# Exploring a nanobody interface with a DUF2969 protein

Our target is a DUF2969 domain-containing protein from Lactobacillaceae, and the sequence we use may be just one domain of it.

Target sequence: MSKKKQNIDVNLDEKKNSKGEVVQTLKIGSELIGEITTKESGMVADYRHKKTFPVKTVDEGIQMLISEYNLHH

The site has two main parts. One is a loop running into a strand, from Asn7 to Asp13, with Gln24 on another strand. The other is a helix carrying Val58, Asp59, Ile62, Gln63 and Ile66, just after the loop residue Thr57.

Our binder is a 126-residue nanobody, numbered sequentially along the chain instead of by an antibody scheme.

Starting design: QVQLQESGGGLVQAGGSLRLSCAASERTSSIRRMGWFRQGPGKEREFAAAIILDYGVTYYADSVKGRFTISRDNDKNTVYLQMNSLKPDDTAVYYCAAQTPRGFNLYKSEKEYDYWGQGTQVTVSS

In silico complex, binder last:
Amino acid sequence: MSKKKQNIDVNLDEKKNSKGEVVQTLKIGSELIGEITTKESGMVADYRHKKTFPVKTVDEGIQMLISEYNLHH
Amino acid sequence: QVQLQESGGGLVQAGGSLRLSCAASERTSSIRRMGWFRQGPGKEREFAAAIILDYGVTYYADSVKGRFTISRDNDKNTVYLQMNSLKPDDTAVYYCAAQTPRGFNLYKSEKEYDYWGQGTQVTVSS
Repeated sequence: MSKKKQNIDVNLDEKKNSKGEVVQTLKIGSELIGEITTKESGMVADYRHKKTFPVKTVDEGIQMLISEYNLHH
Repeated sequence: QVQLQESGGGLVQAGGSLRLSCAASERTSSIRRMGWFRQGPGKEREFAAAIILDYGVTYYADSVKGRFTISRDNDKNTVYLQMNSLKPDDTAVYYCAAQTPRGFNLYKSEKEYDYWGQGTQVTVSS
């Protein structure tokens, strides 16, 4: 990729929230970039509690959160 | 069609380290992500680690987190699994797997992966 920066460890992790919903967290180091929550009504990506996106897959959620992070850096 | 070749398996003492390699026959642009699954004696095959090649996003099974590190070398179409602080419970056949470009939901499920290597044996003695 022409602008590839081999640099930052972006880690995906998984937990359950207090409602029992599955949540994937995306972090750079210890800094939370966002979360992807799978609800019965659908899947939502949430960028730093500032902006949410309905998404169809975990993969789409990851792409949206990374895209949003790159826009604000 | 993607062909995967694992290497680096072997016998190691508990507390030791090994590095597995998996070379893919095609460029990383034809592959969305690569990962490692393992199957211990009498157990079902389970997820260990994966990397999404475009962004270098990594994720791990709880059982290996902090001890295993997955990385990539795009120039060699290769991913690596650095396994540190090995335990007897890590004894397994380790399989490399690759997914062609498409969306995924069950990001730790082997059902999401299209191509598989033959496996390489890792044996950890006490």

At the outset, the binder's CDR2 pairs with the target strand through backbone hydrogen bonds, while its Tyr55 leans on the helix. CDR3 meets the start of that helix, and CDR1 and the framework add salt bridges. Everything you will see, from structures to changes in binding, comes from computation and not from experiment. Each candidate is built on the current lead and compared with it.

## 1. F104Q

We begin in CDR3, where the binder's Phe104 rests against target Asp59 and Ile62 and makes backbone hydrogen bonds to Val58 and Asp59. Glutamine here is predicted to be strongly deleterious. No reliable binding arrangement emerges, perhaps because a flexible, polar amide is a poor substitute for a hydrophobic group at this spot.

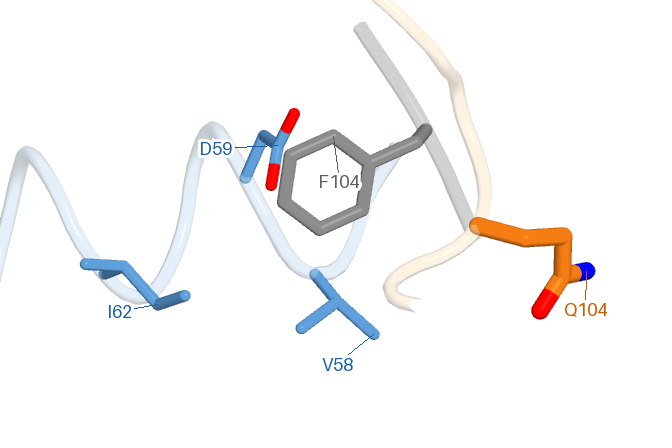
F104Q beside target Val58, Asp59 and Ile62, with the old side chain in gray, the new one in orange and the target's residues in blue. The close-ups each come from a single predicted structure, whose polar contacts are dashed; the description keeps to bonds found in a majority of the models.

## 2. R32S + Q99E + Y107P

In CDR1, Arg32 forms a salt bridge with target Asp59. In CDR3, Gln99 has no regular partner, and Tyr107 lies against target Leu12, Glu14 and Gln24. The modelled interface deteriorates.

Ser32 only grazes Asp59, while Glu99 and Pro107 make no lasting contact. The binder shifts: its Arg33 takes over the salt bridge and its Tyr55 gains helix contacts, but its Phe104 loses the backbone hydrogen bonds. That trade seems unfavorable, though we cannot blame any one replacement.

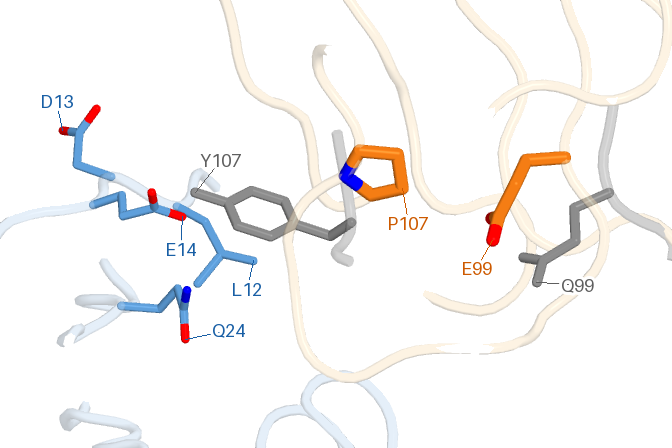
Y107P and Q99E, with target Leu12, Asp13, Glu14 and Gln24.

## 3. R32I + N105L + Y107W

Besides Arg32's salt bridge and Tyr107's packing, this candidate alters the binder's Asn105, which touches target Thr57 and hydrogen-bonds to the backbone of Val58. The combination is predicted to destabilize the complex severely. We get no trustworthy model of it, but neither isoleucine nor leucine can reproduce the polar side-chain interactions it displaces, which may contribute.

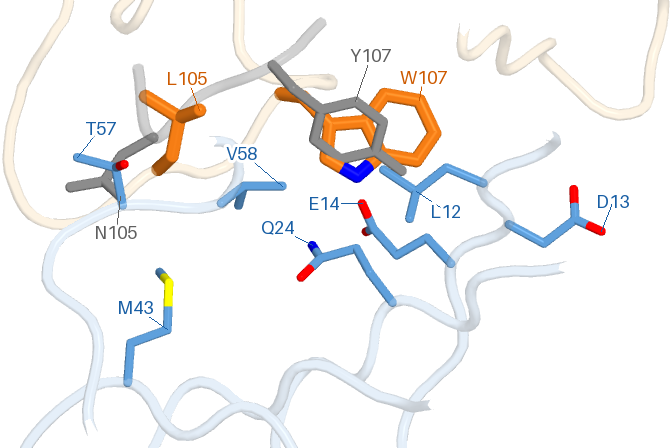
Y107W and N105L, with target residues including Leu12, Glu14, Gln24, Thr57 and Val58.

## 4. F104H

Back to the binder's Phe104, on target Asp59 and Ile62. Histidine keeps an aromatic ring, but a smaller and more polar one. This candidate scores far below the current lead, and its placement is uncertain. Taken with the glutamine result, that suggests hydrophobic character matters more here than merely having a ring.

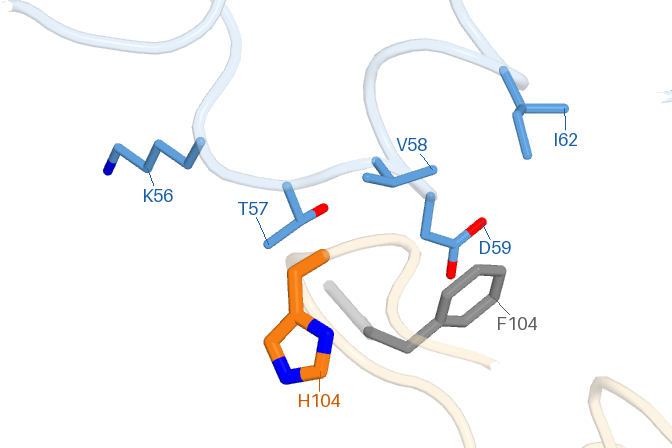
F104H laid onto the earlier design's pose, near target Val58, Asp59 and Ile62.

## 5. R32K + N105R + Y107S

Here Arg32, the partner of target Asp59, stays positive. Asn105, against target Thr57 and Val58, becomes long and charged, and Tyr107, against Leu12, Glu14 and Gln24, becomes small. The candidate is predicted to bind much more weakly. Without a dependable structure, we have no contacts to tell us which replacement does the damage.

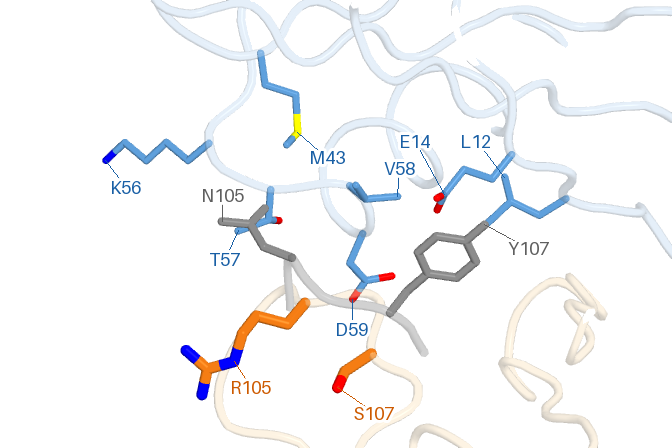
N105R and Y107S, with target residues including Leu12, Glu14, Thr57 and Val58.

## 6. G103E

The binder's Gly103, in CDR3, only brushes target Thr57 and Asp59. With glutamate in its place, the modelled interface deteriorates sharply and the binder finds no convincing position. Repulsion is a plausible cause, since we have brought a negative charge close to Asp59.

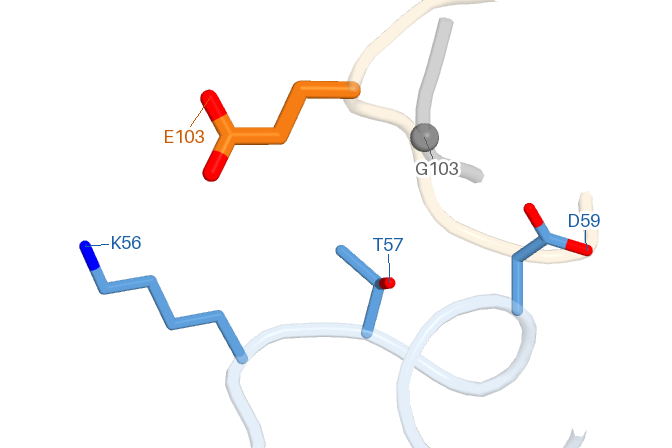
G103E near target Lys56, Thr57 and Asp59.

## 7. R32H + V57L + F104R

This candidate touches all three CDRs: Arg32 at target Asp59, Val57 on target Val10, and Phe104 on target Asp59 and Ile62. It is predicted to be highly deleterious, and yields no reliable complex. Histidine is mostly uncharged at neutral pH, and arginine puts another polar group at binder position 104. Either could hurt, and the leucine cannot be judged separately.

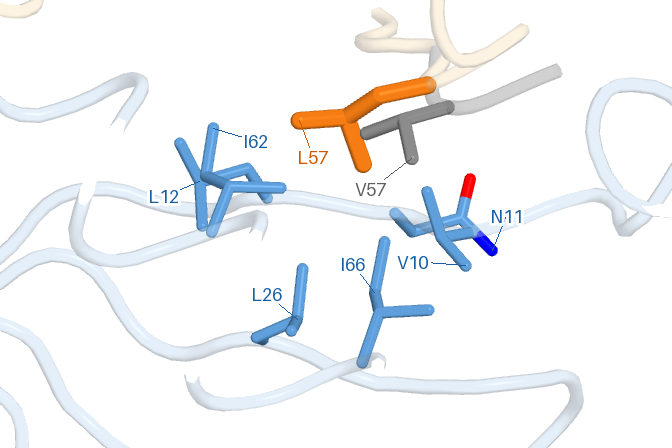
V57L, with target residues including Val10, Leu12, Leu26, Ile62 and Ile66.

## 8. Y107H

Now the binder's Tyr107 changes alone. Recall that it lies against target Leu12, Glu14 and Gln24. The replacement is predicted to be about neutral.

His107 holds no persistent contact and the binder's Phe104 slips off target Ile62. However, its Val57 reaches target Leu26, and its Asp62 leaves the like-charged target Asp13. These gains and losses may roughly cancel.

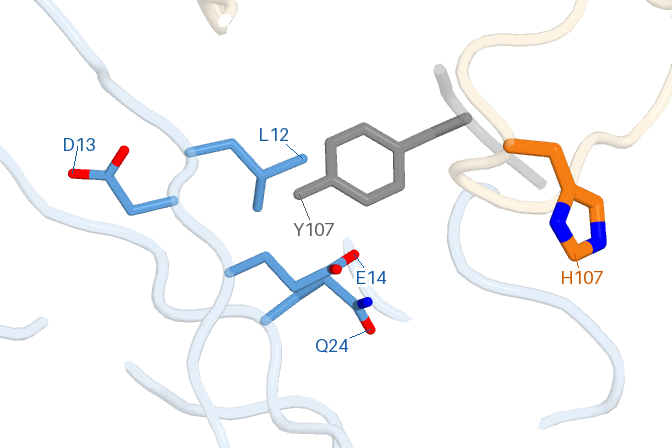
Y107H, with target Leu12, Asp13, Glu14 and Gln24.

## 9. V57D

In CDR2, the binder's Val57 sits against target Val10. Aspartate is predicted to destabilize the complex greatly, leaving no credible binding arrangement. The surrounding target surface is hydrophobic, so the likely cost is stripping water from a charge that has no partner.

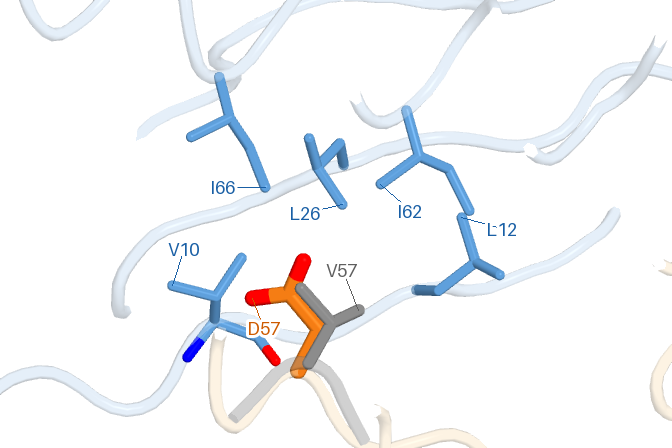
V57D laid onto the earlier design's pose, with target Val10, Leu12, Leu26, Ile62 and Ile66.

## 10. R32K

What if the binder's Arg32, bridging to target Asp59, becomes lysine with nothing else altered? Predicted binding is essentially unchanged. Lys32 keeps the salt bridge, so either long, positive side chain appears to serve. This also points to the CDR3 replacements as the trouble in candidate 5. The starting design remains the current lead.

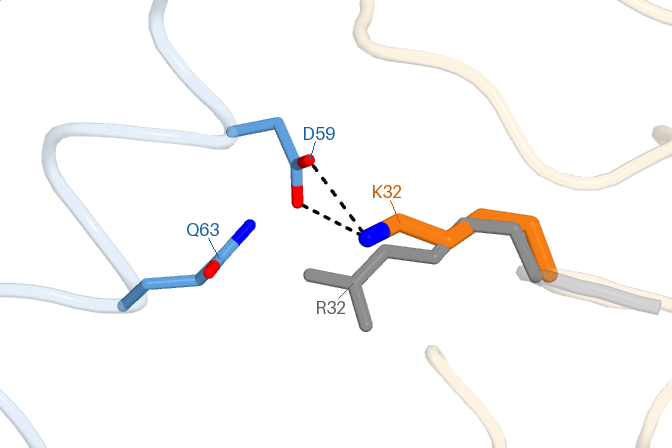
R32K, with target Asp59 and Gln63.

## 11. G56N

The binder's Gly56, in CDR2, makes only glancing contact with target Val10. Asparagine is predicted to be beneficial, and this candidate becomes the current lead. Asn56 hardly touches Val10 either, so the contacts do not explain the gain.

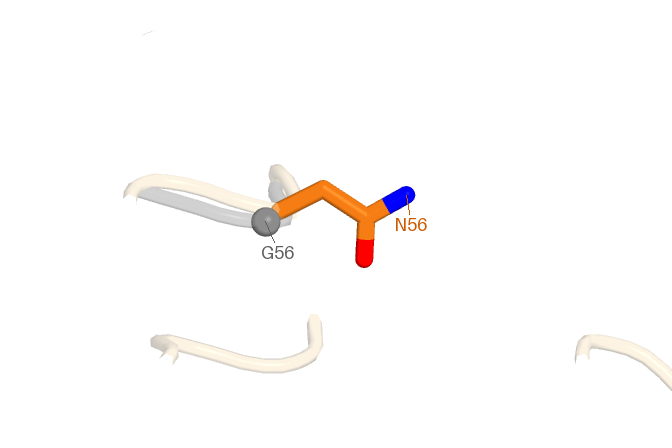
G56N, with no target residue close enough to be drawn.

## 12. Y107N

With Asn56 in place, we return to the binder's Tyr107 and its packing on target Leu12, Glu14 and Gln24. This candidate is predicted to bind more weakly.

Asn107 makes no sustained contact, and CDR3 rearranges. Its Leu106 picks up target Leu12 and Gln24, its Asn105 trades target Thr57 for Val58, and its Phe104 leaves target Ile62. Histidine also gave up the tyrosine's packing, at no clear cost, so the penalty may lie in how the loop settles.

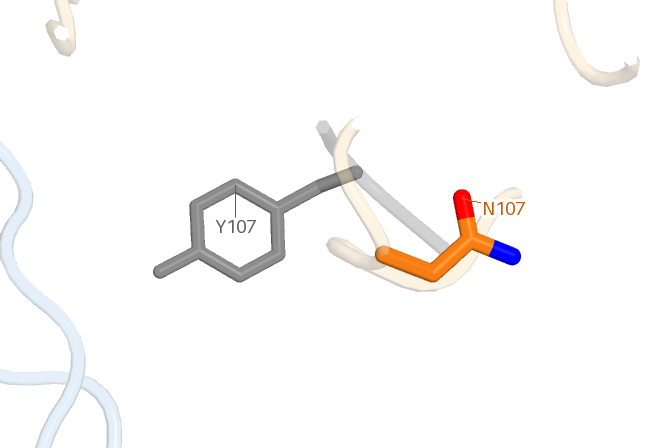
Y107N, with the old binder laid onto the new pose and no target residue close enough to be drawn.

## 13. T58I

The binder's Thr58, in CDR2, pairs its backbone with target Val10 and Leu12 and also hydrogen-bonds to Asn11. With isoleucine, the modelled interface improves, and we carry the replacement forward.

Ile58 gives up the bond to Asn11 but keeps the backbone pairing and rests against target Asp9. The binder's Asn56 now hydrogen-bonds to Asp9 and to the backbone of Val10, while its Asp62 moves away from target Asp13. Isoleucine is β-branched and well suited to strands, so it may help this pairing extend.

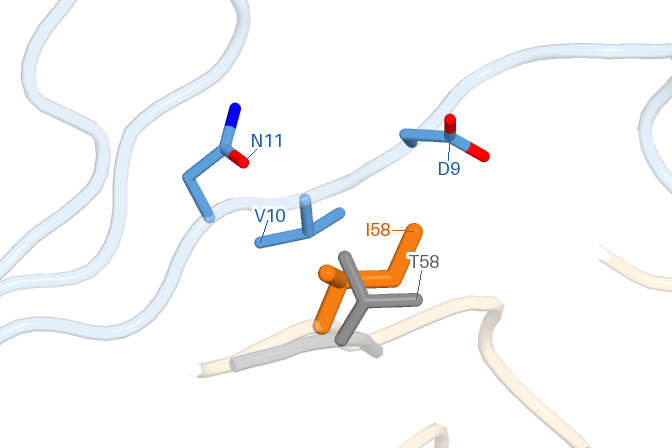
T58I, with target Asp9, Val10 and Asn11.

## 14. G103L + F104L + Y107D

These replacements all fall in CDR3. In the current lead, Gly103 skims target Asp59, and Phe104 bonds to that residue's backbone while touching it and Ile62. Tyr107 lies on target Leu12, Glu14 and Gln24, with a hydrogen bond to Glu14. The candidate is predicted to bind more tightly and takes over as the current lead.

Leu103 settles against target Thr57 and Asp59. Leu104 keeps packing and a backbone hydrogen bond at Asp59, and Asp107 has no stable partner. The binder's Asn105 lets go of target Thr57 and Val58, but its Tyr55 gains hydrogen bonds to Asp59 and contact with Ile62. The leucines may fit the start of the helix better and make room for Tyr55, although the credit belongs to the whole set.

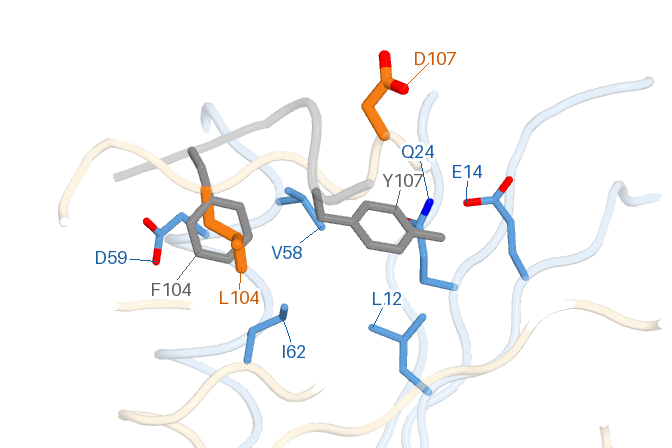
F104L and Y107D, with target Leu12, Glu14, Gln24, Val58, Asp59 and Ile62.

## 15. I58T + L103G + L104F

Here we restore three original residues while keeping Asn56 and Asp107. The binder's Ile58 pairs with the target strand and touches Asp9, Leu103 covers target Thr57 and Asp59, and Leu104 meets Asp59. The candidate scores far below the current lead.

Thr58 regains target Asn11, and the binder's Asn105 bonds to target Val58 again. But Gly103 scarcely reaches Asp59, and Phe104 touches it without recovering Ile62. The binder's Tyr55 and Asn56 lose hydrogen bonds to the backbone of target Asp59 and Ile8, respectively, and its Leu106 leaves target Gln24. The aliphatic residues evidently matter as a group, and Asp107 does not sustain the gain without them.

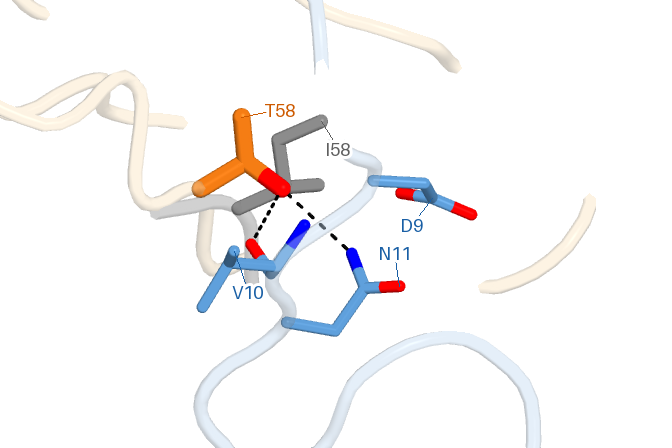
I58T, with target Asp9, Val10 and Asn11.

## 16. R32N

In the current lead, the binder's Arg32 still forms its salt bridge with target Asp59. Asparagine is predicted to be strongly deleterious.

Short and uncharged, Asn32 makes no consistent contact. The binder's Tyr55 also loses its hydrogen bonds to Asp59, and its Asn56 loses target Ile8. A new backbone bond from binder Asp54 to target Gln6 does not compensate. Since lysine was tolerated earlier, positive charge with enough reach seems to be what counts.

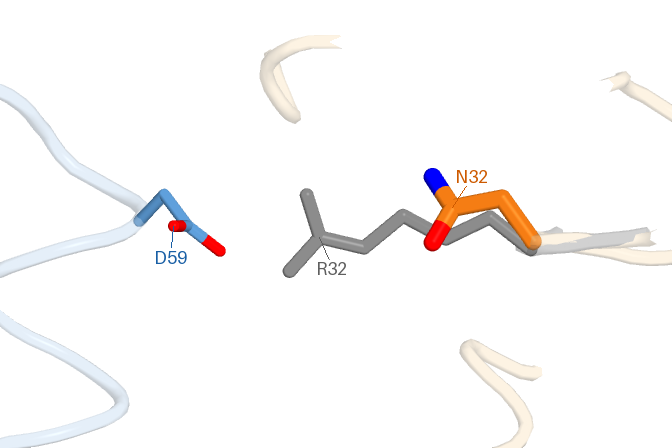
R32N, with target Asp59.

## What the predictions favor

The best design overall is candidate 14, carrying G56N + T58I + G103L + F104L + Y107D. It is predicted to bind much more tightly than the start, and its interface is modelled with confidence.

Final design: QVQLQESGGGLVQAGGSLRLSCAASERTSSIRRMGWFRQGPGKEREFAAAIILDYNVIYYADSVKGRFTISRDNDKNTVYLQMNSLKPDDTAVYYCAAQTPRLLNLDKSEKEYDYWGQGTQVTVSS

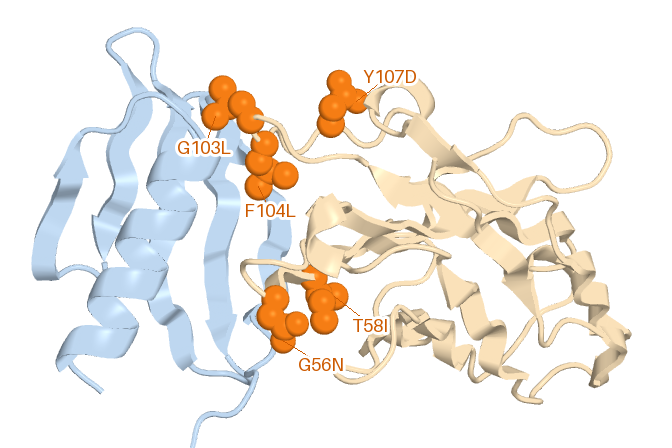
The whole final complex, with the target in pale blue, the binder in pale orange and the side chains that differ from the start as orange spheres.

Along the target's strand, the predictions favor backbone pairing with Val10 and Leu12. On the binder, that goes with isoleucine at 58, asparagine at 56 to hydrogen-bond with target Ile8, Asp9 and Val10, and hydrophobic cover from Val57 and Tyr59. In the framework, Lys65 meets target Asp13 and Asn74 meets target Asn7.

At the helix, target Asp59 is the hub. The models favor a long, positive side chain at binder position 32, and a tyrosine at 55 that bonds to Asp59 while lying along Ile62, Gln63 and Ile66. In CDR3 they favor hydrophobic residues, with leucines at 103 and 104 supported as part of a combination, and Leu106 against target Leu12, Gln24 and Val58. Binder position 107 need not touch the target, though its replacements give mixed results.

The predictions argue against acidic residues at binder positions 57 and 103, polar side chains at 104, and giving up the positive charge that reaches from position 32 to the target's Asp59.